# Nanobody substitutions at the surface of an Adlercreutzia RyR domain-containing protein

An arginine projects from a helix at the centre of this site, among glutamates, tryptophans and aliphatic side chains. The target is an RyR domain-containing protein from Adlercreutzia, possibly a single domain of it, and the binder is a 119-residue nanobody.

Target sequence: MLPFSYSCAAFTASEVECLAILEHRRWLRERQHAGWRYGVMKDVATKRSPYLVPWEELPDRAKEWNRSAVRSIPSLLASVNLAVVK

Starting nanobody: QVKLQESGGGLVQPGGSLRLSCASSVPISSFFFNGWYRQAPGKQRELVAGIILEVITLYADSVKGRFTISRDDAKNTVFLQMNSLTTEDTAVYYCNALTLDHGSYSDYWGQGTQVTVSS

Structure prediction before any mutation:
Amino acid sequence: MLPFSYSCAAFTASEVECLAILEHRRWLRERQHAGWRYGVMKDVATKRSPYLVPWEELPDRAKEWNRSAVRSIPSLLASVNLAVVK
Amino acid sequence: QVKLQESGGGLVQPGGSLRLSCASSVPISSFFFNGWYRQAPGKQRELVAGIILEVITLYADSVKGRFTISRDDAKNTVFLQMNSLTTEDTAVYYCNALTLDHGSYSDYWGQGTQVTVSS
């Protein structure tokens, strides 16, 4: 694949936090559409997850998974060679 | 099971316009990424335009200002408006979507729709 021009400033800490919340909301919608509901323990057979909670109730380690996904956006875009428009 | 169906391709003269559609069998709001790729004869597939998290819009430099990606959540459809077409835009255009699940990616592709720009 021929590279395209790539221009993306690194996200600030507050931008990372905002986008991480949006990713969690996207994940919630996708899981709920697929029939998943809250459960104390993850159980694929019954479609239960302890992470099907509002952002404010999410454990710090799970919040960090969302933040890591956001921080990876520039690398993802570099692999597809696109410019980012905020 | 996620299915994507493209439509709107065809033959058009240079300077003309086309609008591509990609209908999804599931809500498009559930995707981390919705986008369009193209593959011209003798070339590798390249990303043309995309939307990440409904907030970040992407365009290849070669199409900026001429192409516009948009979405209609109520119709579960992603669009690519293509204006000021040139012969270099001739390609098969593919709809793509990605989902994320805490470290895993799943991607979905349409069958492709041919766009031919010829005088």

All structures and changes in binding are computational predictions, unconfirmed by measurement. Numbering is sequential along each chain and follows no antibody scheme.

The central arginine is target Arg26, which all three CDRs initially contact. Each design modifies the best sequence so far, called the parent sequence, and is compared with it. Substitutions always refer to the binder.

## 1. Design with S29R, I52L and E54P

With S29R, I52L and E54P, the binder is predicted to bind less tightly. Proline removes the CDR2 salt bridge to target Arg29. The new CDR1 arginine trades a backbone hydrogen bond with that residue for one with target Arg26 and reaches Glu30 and His33, while binder Leu52 keeps the contact with target Ile73. The nanobody shifts, and its Phe32 and Leu53 lose their packing against target Arg26, which may contribute.

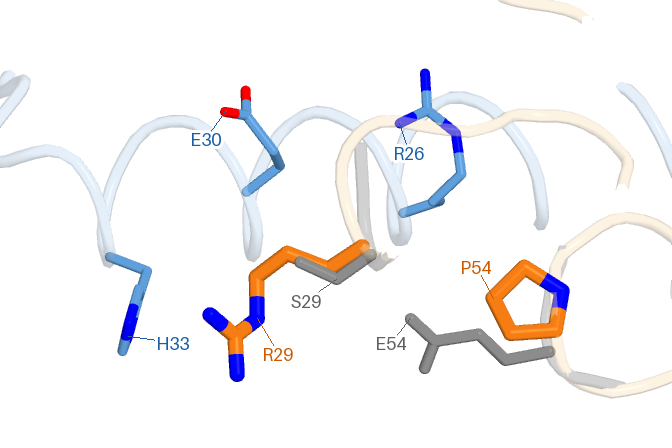
S29R and E54P near target Arg26, Glu30 and His33, with the old binder overlaid on the new pose (old side chains gray, new orange, target blue). Throughout, dashed lines are the polar contacts of just the one model drawn; the text goes by what most predictions agree on, which may be fewer bonds.

## 2. Design with S30R, E54P and D101A

With S30R, E54P and D101A, the binder likely ranks far below the parent sequence. It cannot be placed reliably, so its contacts are unknown. The substitutions remove acidic partners of target Arg29 and Trp27 and add positive charge near target Arg26, a plausibly unfavorable combination.

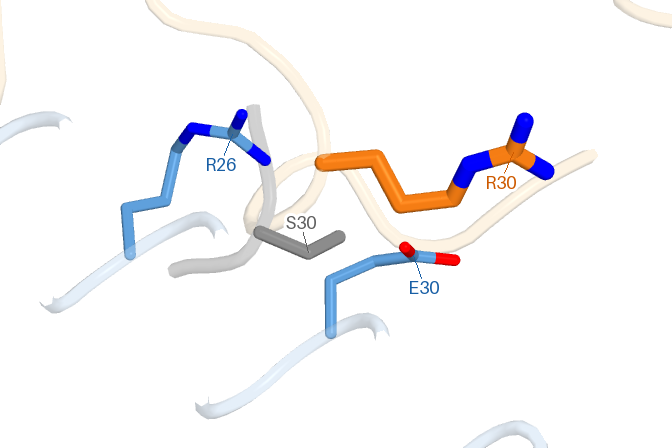
S30R with target Arg26 and Glu30.

## 3. Design with V26I, F32L and D101Q

Following V26I, F32L and D101Q, the target is expected to be bound about as well as before, and the parent sequence stays. Binder Leu32 keeps target Ile73 but loses Arg26, Gln101 gives up the hydrogen bond to target Trp27, and Ile26 makes no lasting contact. New packing between binder Leu53 and target Leu22 may compensate.

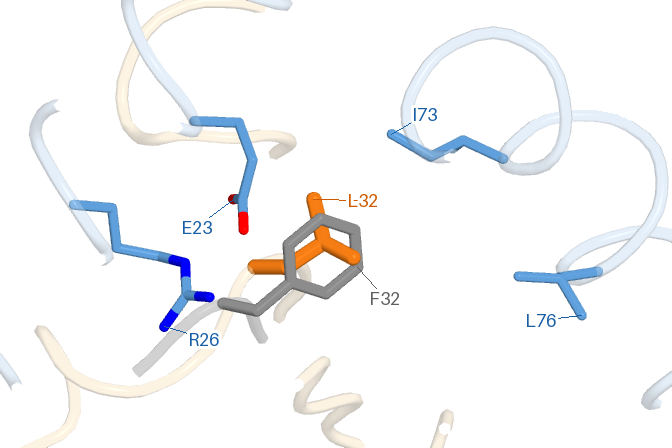
F32L with target Glu23, Arg26, Ile73 and Leu76.

## 4. Design with F31L and L53S

With F31L and L53S, modelled binding weakens. Binder position 31 only grazes target Arg26 in either form. Binder Leu53, in CDR2, lies against target Leu19, Glu23 and Arg26, whereas serine offers only a hydrogen bond to Glu23. That bond seems a poor exchange for nonpolar coverage, and the repositioned binder also loses backbone bonds to target Arg26 and Arg29.

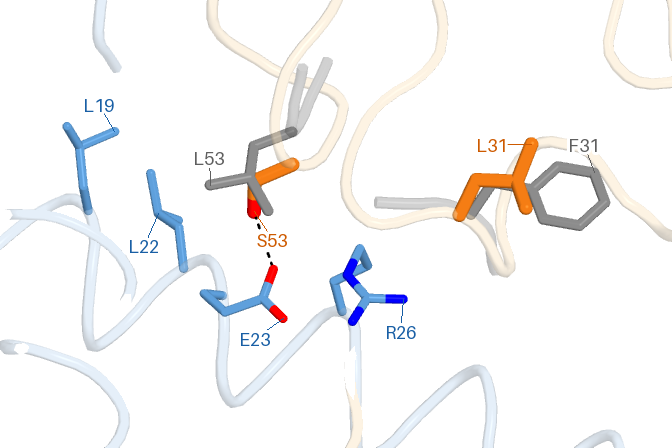
L53S and F31L with target Leu19, Leu22, Glu23 and Arg26.

## 5. Design with S29Q and L58M

With S29Q and L58M, the binder is predicted to rank alongside the parent sequence, which is retained. Binder Gln29 preserves the backbone bond to target Arg29. Flexible Met58 reaches target Phe4, Tyr6 and Leu77, where leucine only brushed Leu77. The binder moves and its Glu54 salt bridge breaks, perhaps cancelling the gain.

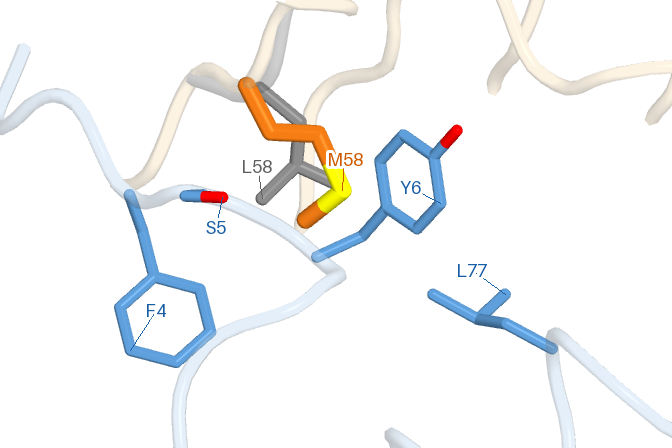
L58M with target Phe4, Ser5, Tyr6 and Leu77, the old binder overlaid on the new pose.

## 6. Design with L53R and L100Y

Following L53R and L100Y, the target is predicted to be bound far less well. No dependable complex emerges. Both original leucines contact target Arg26, so positive charge at one position or added bulk at the other could be responsible.

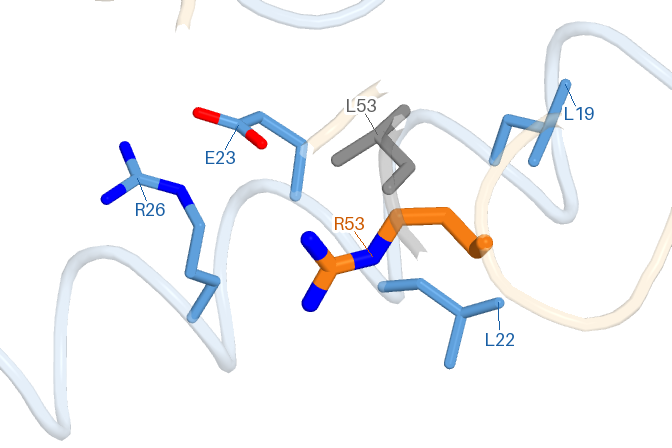
L53R with target Leu19, Leu22, Glu23 and Arg26.

## 7. Design with F32Y and V55F

With F32Y and V55F, the binder appears in the model to bind less tightly. Binder Tyr32 keeps target Arg26 and Ile73 and adds Glu23, while Phe55 keeps target Leu22 and adds Tyr6. These contacts do not explain the decline, although burying an unpaired hydroxyl could carry a cost.

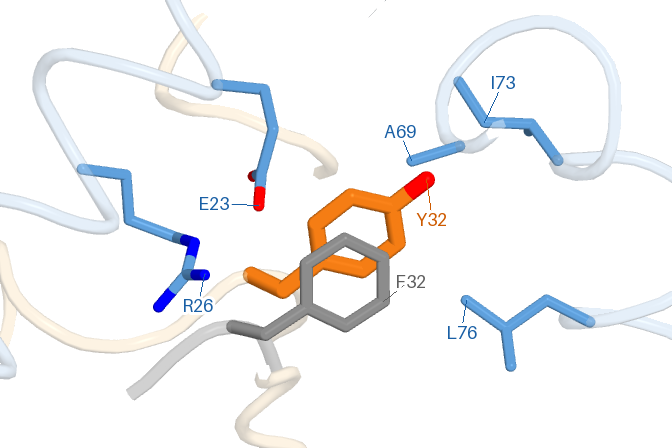
F32Y with target Glu23, Arg26, Ala69, Ile73 and Leu76.

## 8. Design with S30L and S106T

With S30L and S106T, the binder likely ranks far above the parent sequence and replaces it. In CDR1, Leu30 retains serine's backbone bond to target Arg26 and extends its packing from target Glu30 to Arg29 and His33. Charged side chains have nonpolar stems that a leucine can cover. Binder position 106 stays clear of the target, making S30L the likelier cause, though it is not tested alone. The binder also resettles, bringing framework Arg45 and Trp109 against target Val84.

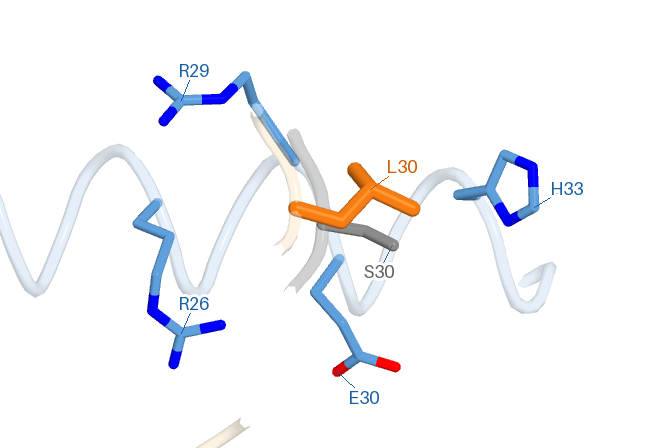
S30L with target Arg26, Arg29, Glu30 and His33.

## 9. Design with V26I, P27Y and L98E

Following V26I, P27Y and L98E, the target is expected to be bound less well. Binder Tyr27 preserves proline's contact with target His33, but Ile26 loses valine's. In CDR3, Leu98 rests against target Leu76 and Val80, and glutamate engages neither, consistent with a charge being unsuited to this hydrophobic patch.

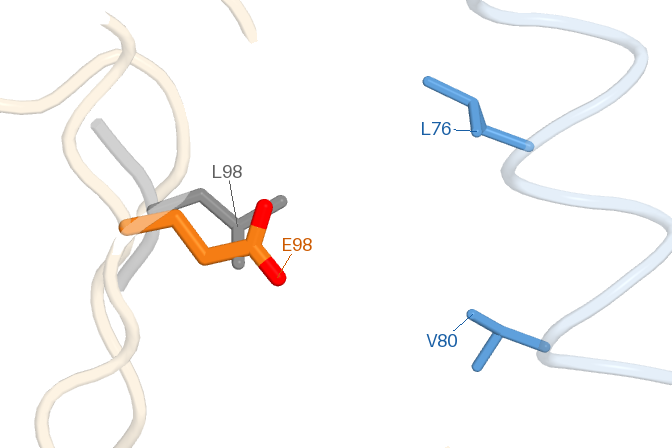
L98E with target Leu76 and Val80.

## 10. Design with I56T and L98F

With I56T and L98F, predicted binding is weaker. Binder Ile56 nestles among target Phe4, Phe11 and Leu19, while the smaller, polar threonine only skims Leu19. Binder Phe98 keeps target Val80 but exchanges Leu76 for Leu77. Reduced hydrophobic packing at position 56 is a plausible cause.

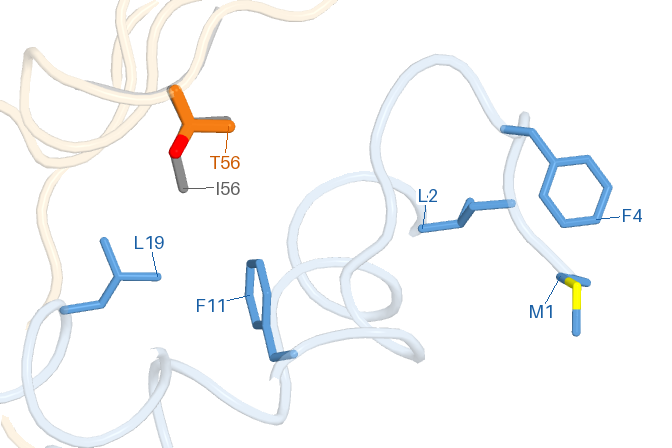
I56T with target Met1, Leu2, Phe4, Phe11 and Leu19.

## 11. Design with L58N and T99D

With L58N and T99D, the binder is predicted to rank far below the parent sequence. Binder Asn58 abandons leucine's light contacts with target Phe4, Tyr6 and Leu77. Binder Asp99 forms a salt bridge with target Arg26, which threonine only grazed, but also approaches target Glu30. Repulsion between the acids may outweigh the bridge.

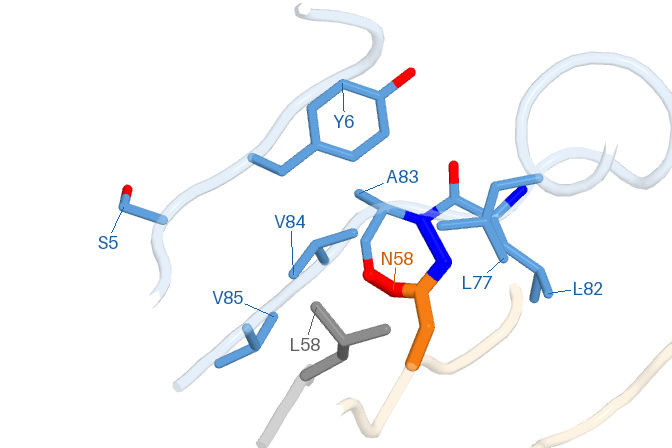
L58N with target Ser5, Tyr6, Leu77, Leu82, Ala83, Val84 and Val85.

## 12. Design with S29E, L53H and H102W

Following S29E, L53H and H102W, computed binding is much worse. Binder Glu29 touches target Arg29 without serine's backbone bond, and the binder's Glu54 salt bridge disappears. Binder His53 hydrogen-bonds to target Glu23 but leaves Leu19, again exchanging hydrophobic contact for a polar one. Binder Trp102 adds target Tyr51 to its Trp27 and Trp65 contacts, apparently without offsetting these losses.

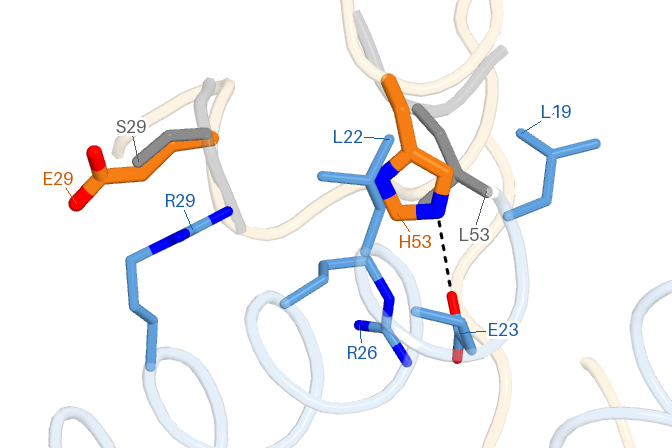
L53H and S29E with target Leu19, Leu22, Glu23, Arg26 and Arg29.

## 13. Design with S29N, L58I and L100N

With S29N, L58I and L100N, the binder is predicted to bind more tightly and becomes the parent sequence. In CDR3, Asn100 keeps the backbone bond to target Arg26 and adds a hydrogen bond to target Glu23, which leucine's side chain cannot make. Binder Ile58 settles against target Leu77, and Asn29 adds packing to its backbone bond with target Arg29. The binder shifts, placing framework Leu47 against target Leu82. Any of these changes may contribute.

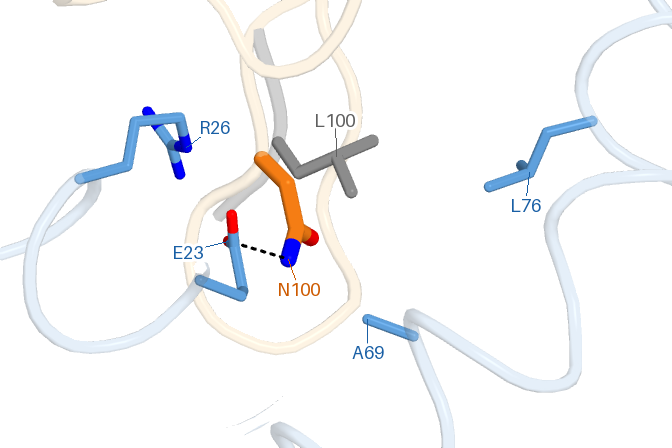
L100N with target Glu23, Arg26, Ala69 and Leu76.

## 14. Design with I28L, I56L and L98R

With I28L, I56L and L98R, the binder likely ranks far below the parent sequence. Binder position 28 remains out of contact, and Leu56 keeps target Phe11 but loses Leu19. Binder Leu98 no longer has a steady partner in the parent sequence, whereas arginine hydrogen-bonds to target Ser72. The accompanying rearrangement pulls binder Asn29 and Leu30 away from target Arg29, a possible source of the loss.

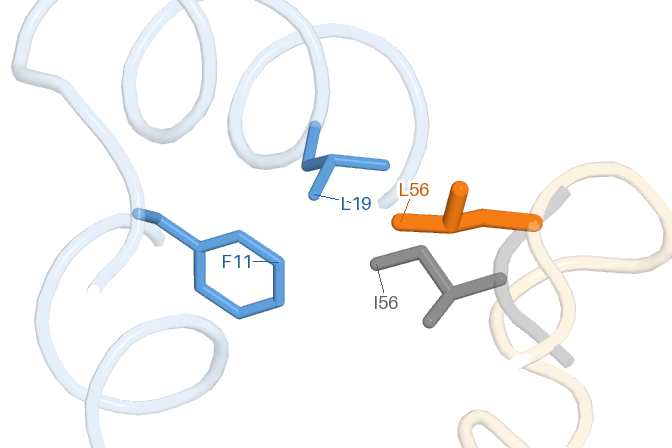
I56L with target Phe11 and Leu19.

## 15. Design with N29S and I56L

Following N29S and I56L, the target is expected to be bound about equally well, so the parent sequence stays. Binder Ser29 preserves the backbone bond to target Arg29, and Leu56 contacts target Phe4 as well as Phe11 and Leu19. Unless the effects cancel, Asn29 matters little and Leu56 is tolerated, which points toward L98R in design 14.

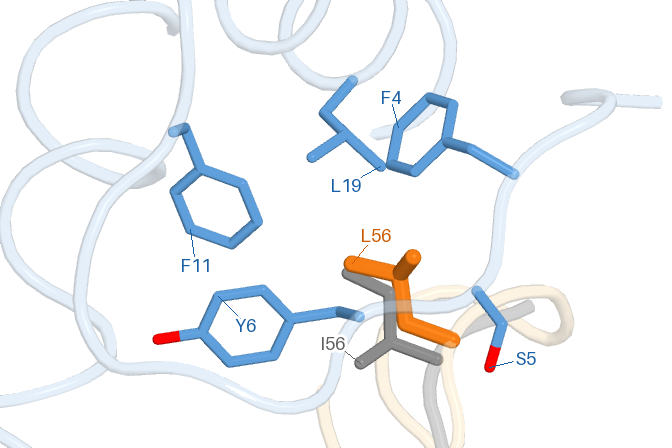
I56L with target Phe4, Ser5, Tyr6, Phe11 and Leu19.

## 16. Design with I56L, L98R and T99L

With I56L, L98R and T99L, modelled binding is far weaker. Binder Arg98 again bonds to target Ser72 and now touches Leu76. The binder moves, leaving its Leu56 only brushing target Leu19 and its Leu99 out of contact. Binder Asn29 loses target Arg29, and Leu30 loses its backbone bond to target Arg26. The resemblance to design 14 suggests that Arg98 draws the binder out of register.

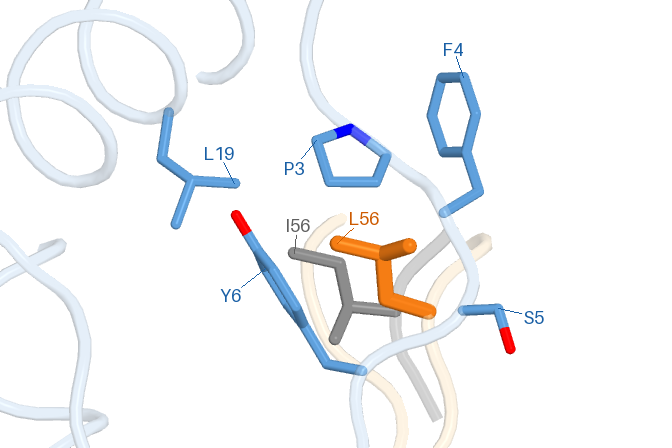
I56L with target Pro3, Phe4, Ser5, Tyr6 and Leu19, the old binder overlaid on the new pose.

## 17. Design with L30F, V55Q and Y105G

With L30F, V55Q and Y105G, the binder is predicted to rank below the parent sequence. Binder Phe30 and Gln55 keep their predecessors' partners, although glutamine places a polar group beside target Leu22. Glycine removes binder Tyr105's contact with target Leu76 and may loosen CDR3. Binder Phe32 also loses target Arg26.

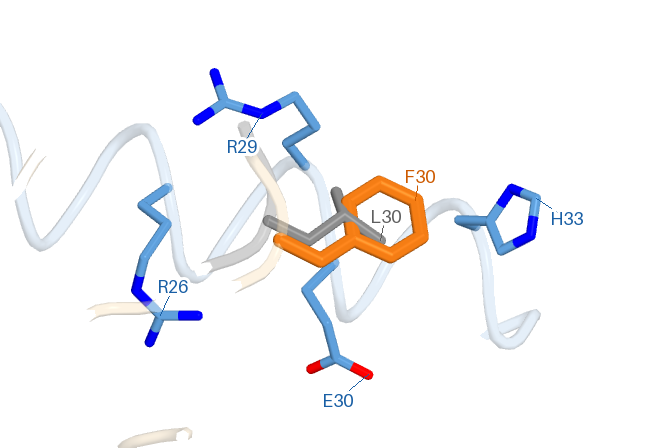
L30F with target Arg26, Arg29, Glu30 and His33.

## 18. Design with F32L, L53T and D101S

Following F32L, L53T and D101S, the target is expected to be bound less well. Binder Ser101 preserves the hydrogen bond to target Trp27. Binder Leu32 retains only target Ile73 and Thr53 only target Leu19, so both release Glu23 and Arg26. Since Leu32 is tolerated in design 3, L53T or the combined loss is the likelier cause.

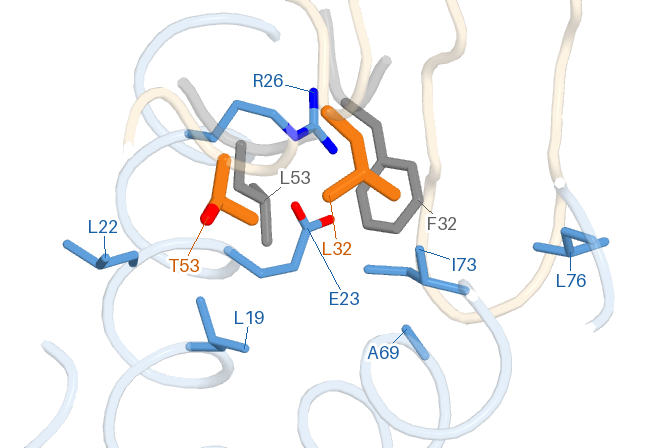
F32L and L53T with target Leu19, Leu22, Glu23, Arg26, Ala69, Ile73 and Leu76.

## Final sequence and interface preferences

Design 13 is the best overall, carrying S29N, S30L, L58I, L100N and S106T. It is predicted to bind far better than the starting nanobody, with a confidently modelled interface.

Final nanobody: QVKLQESGGGLVQPGGSLRLSCASSVPINLFFFNGWYRQAPGKQRELVAGIILEVITIYADSVKGRFTISRDDAKNTVFLQMNSLTTEDTAVYYCNALTNDHGSYTDYWGQGTQVTVSS

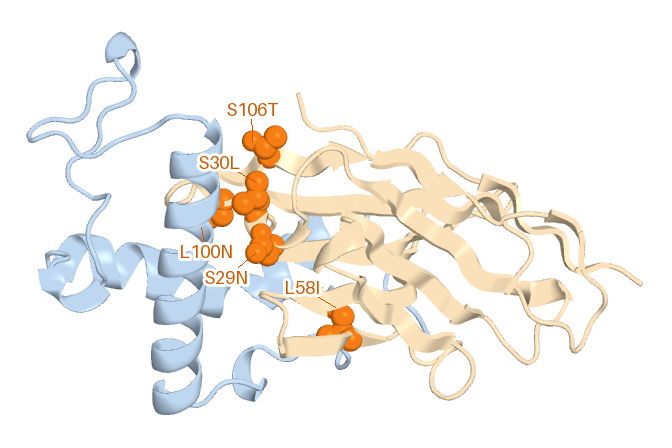
The final complex, with the target pale blue, the binder pale orange and side chains that differ from the start as orange spheres.

The predictions favor nonpolar coverage of the target's charged helix. Binder Leu30 covers target Arg29, Glu30 and His33, while binder Phe32 and Leu53 cover target Glu23 and Arg26. Every design replacing Leu53 with a polar or charged residue fares worse. Aliphatic residues at binder positions 52, 55, 56 and 58 suit target Ile73, Leu22, Phe11 with Leu19, and Leu77, respectively. Binder His102 and Tyr105 supply rings against the target's tryptophans and Leu76.

The favored polar contacts are backbone bonds from binder positions 29, 30 and 100 to target Arg29 and Arg26, together with side-chain links from binder Glu54 to target Arg29, Asn100 to target Glu23 and Asp101 to target Trp27. Binder positions 29 and 101 tolerate some neutral polar alternatives.

Because substitutions are tested in groups, individual preferences remain inferences. The predictions argue against charge at binder position 98, an acid at 99 near target Glu30, proline at 54, and polar residues in place of the hydrophobic side chains of CDR2.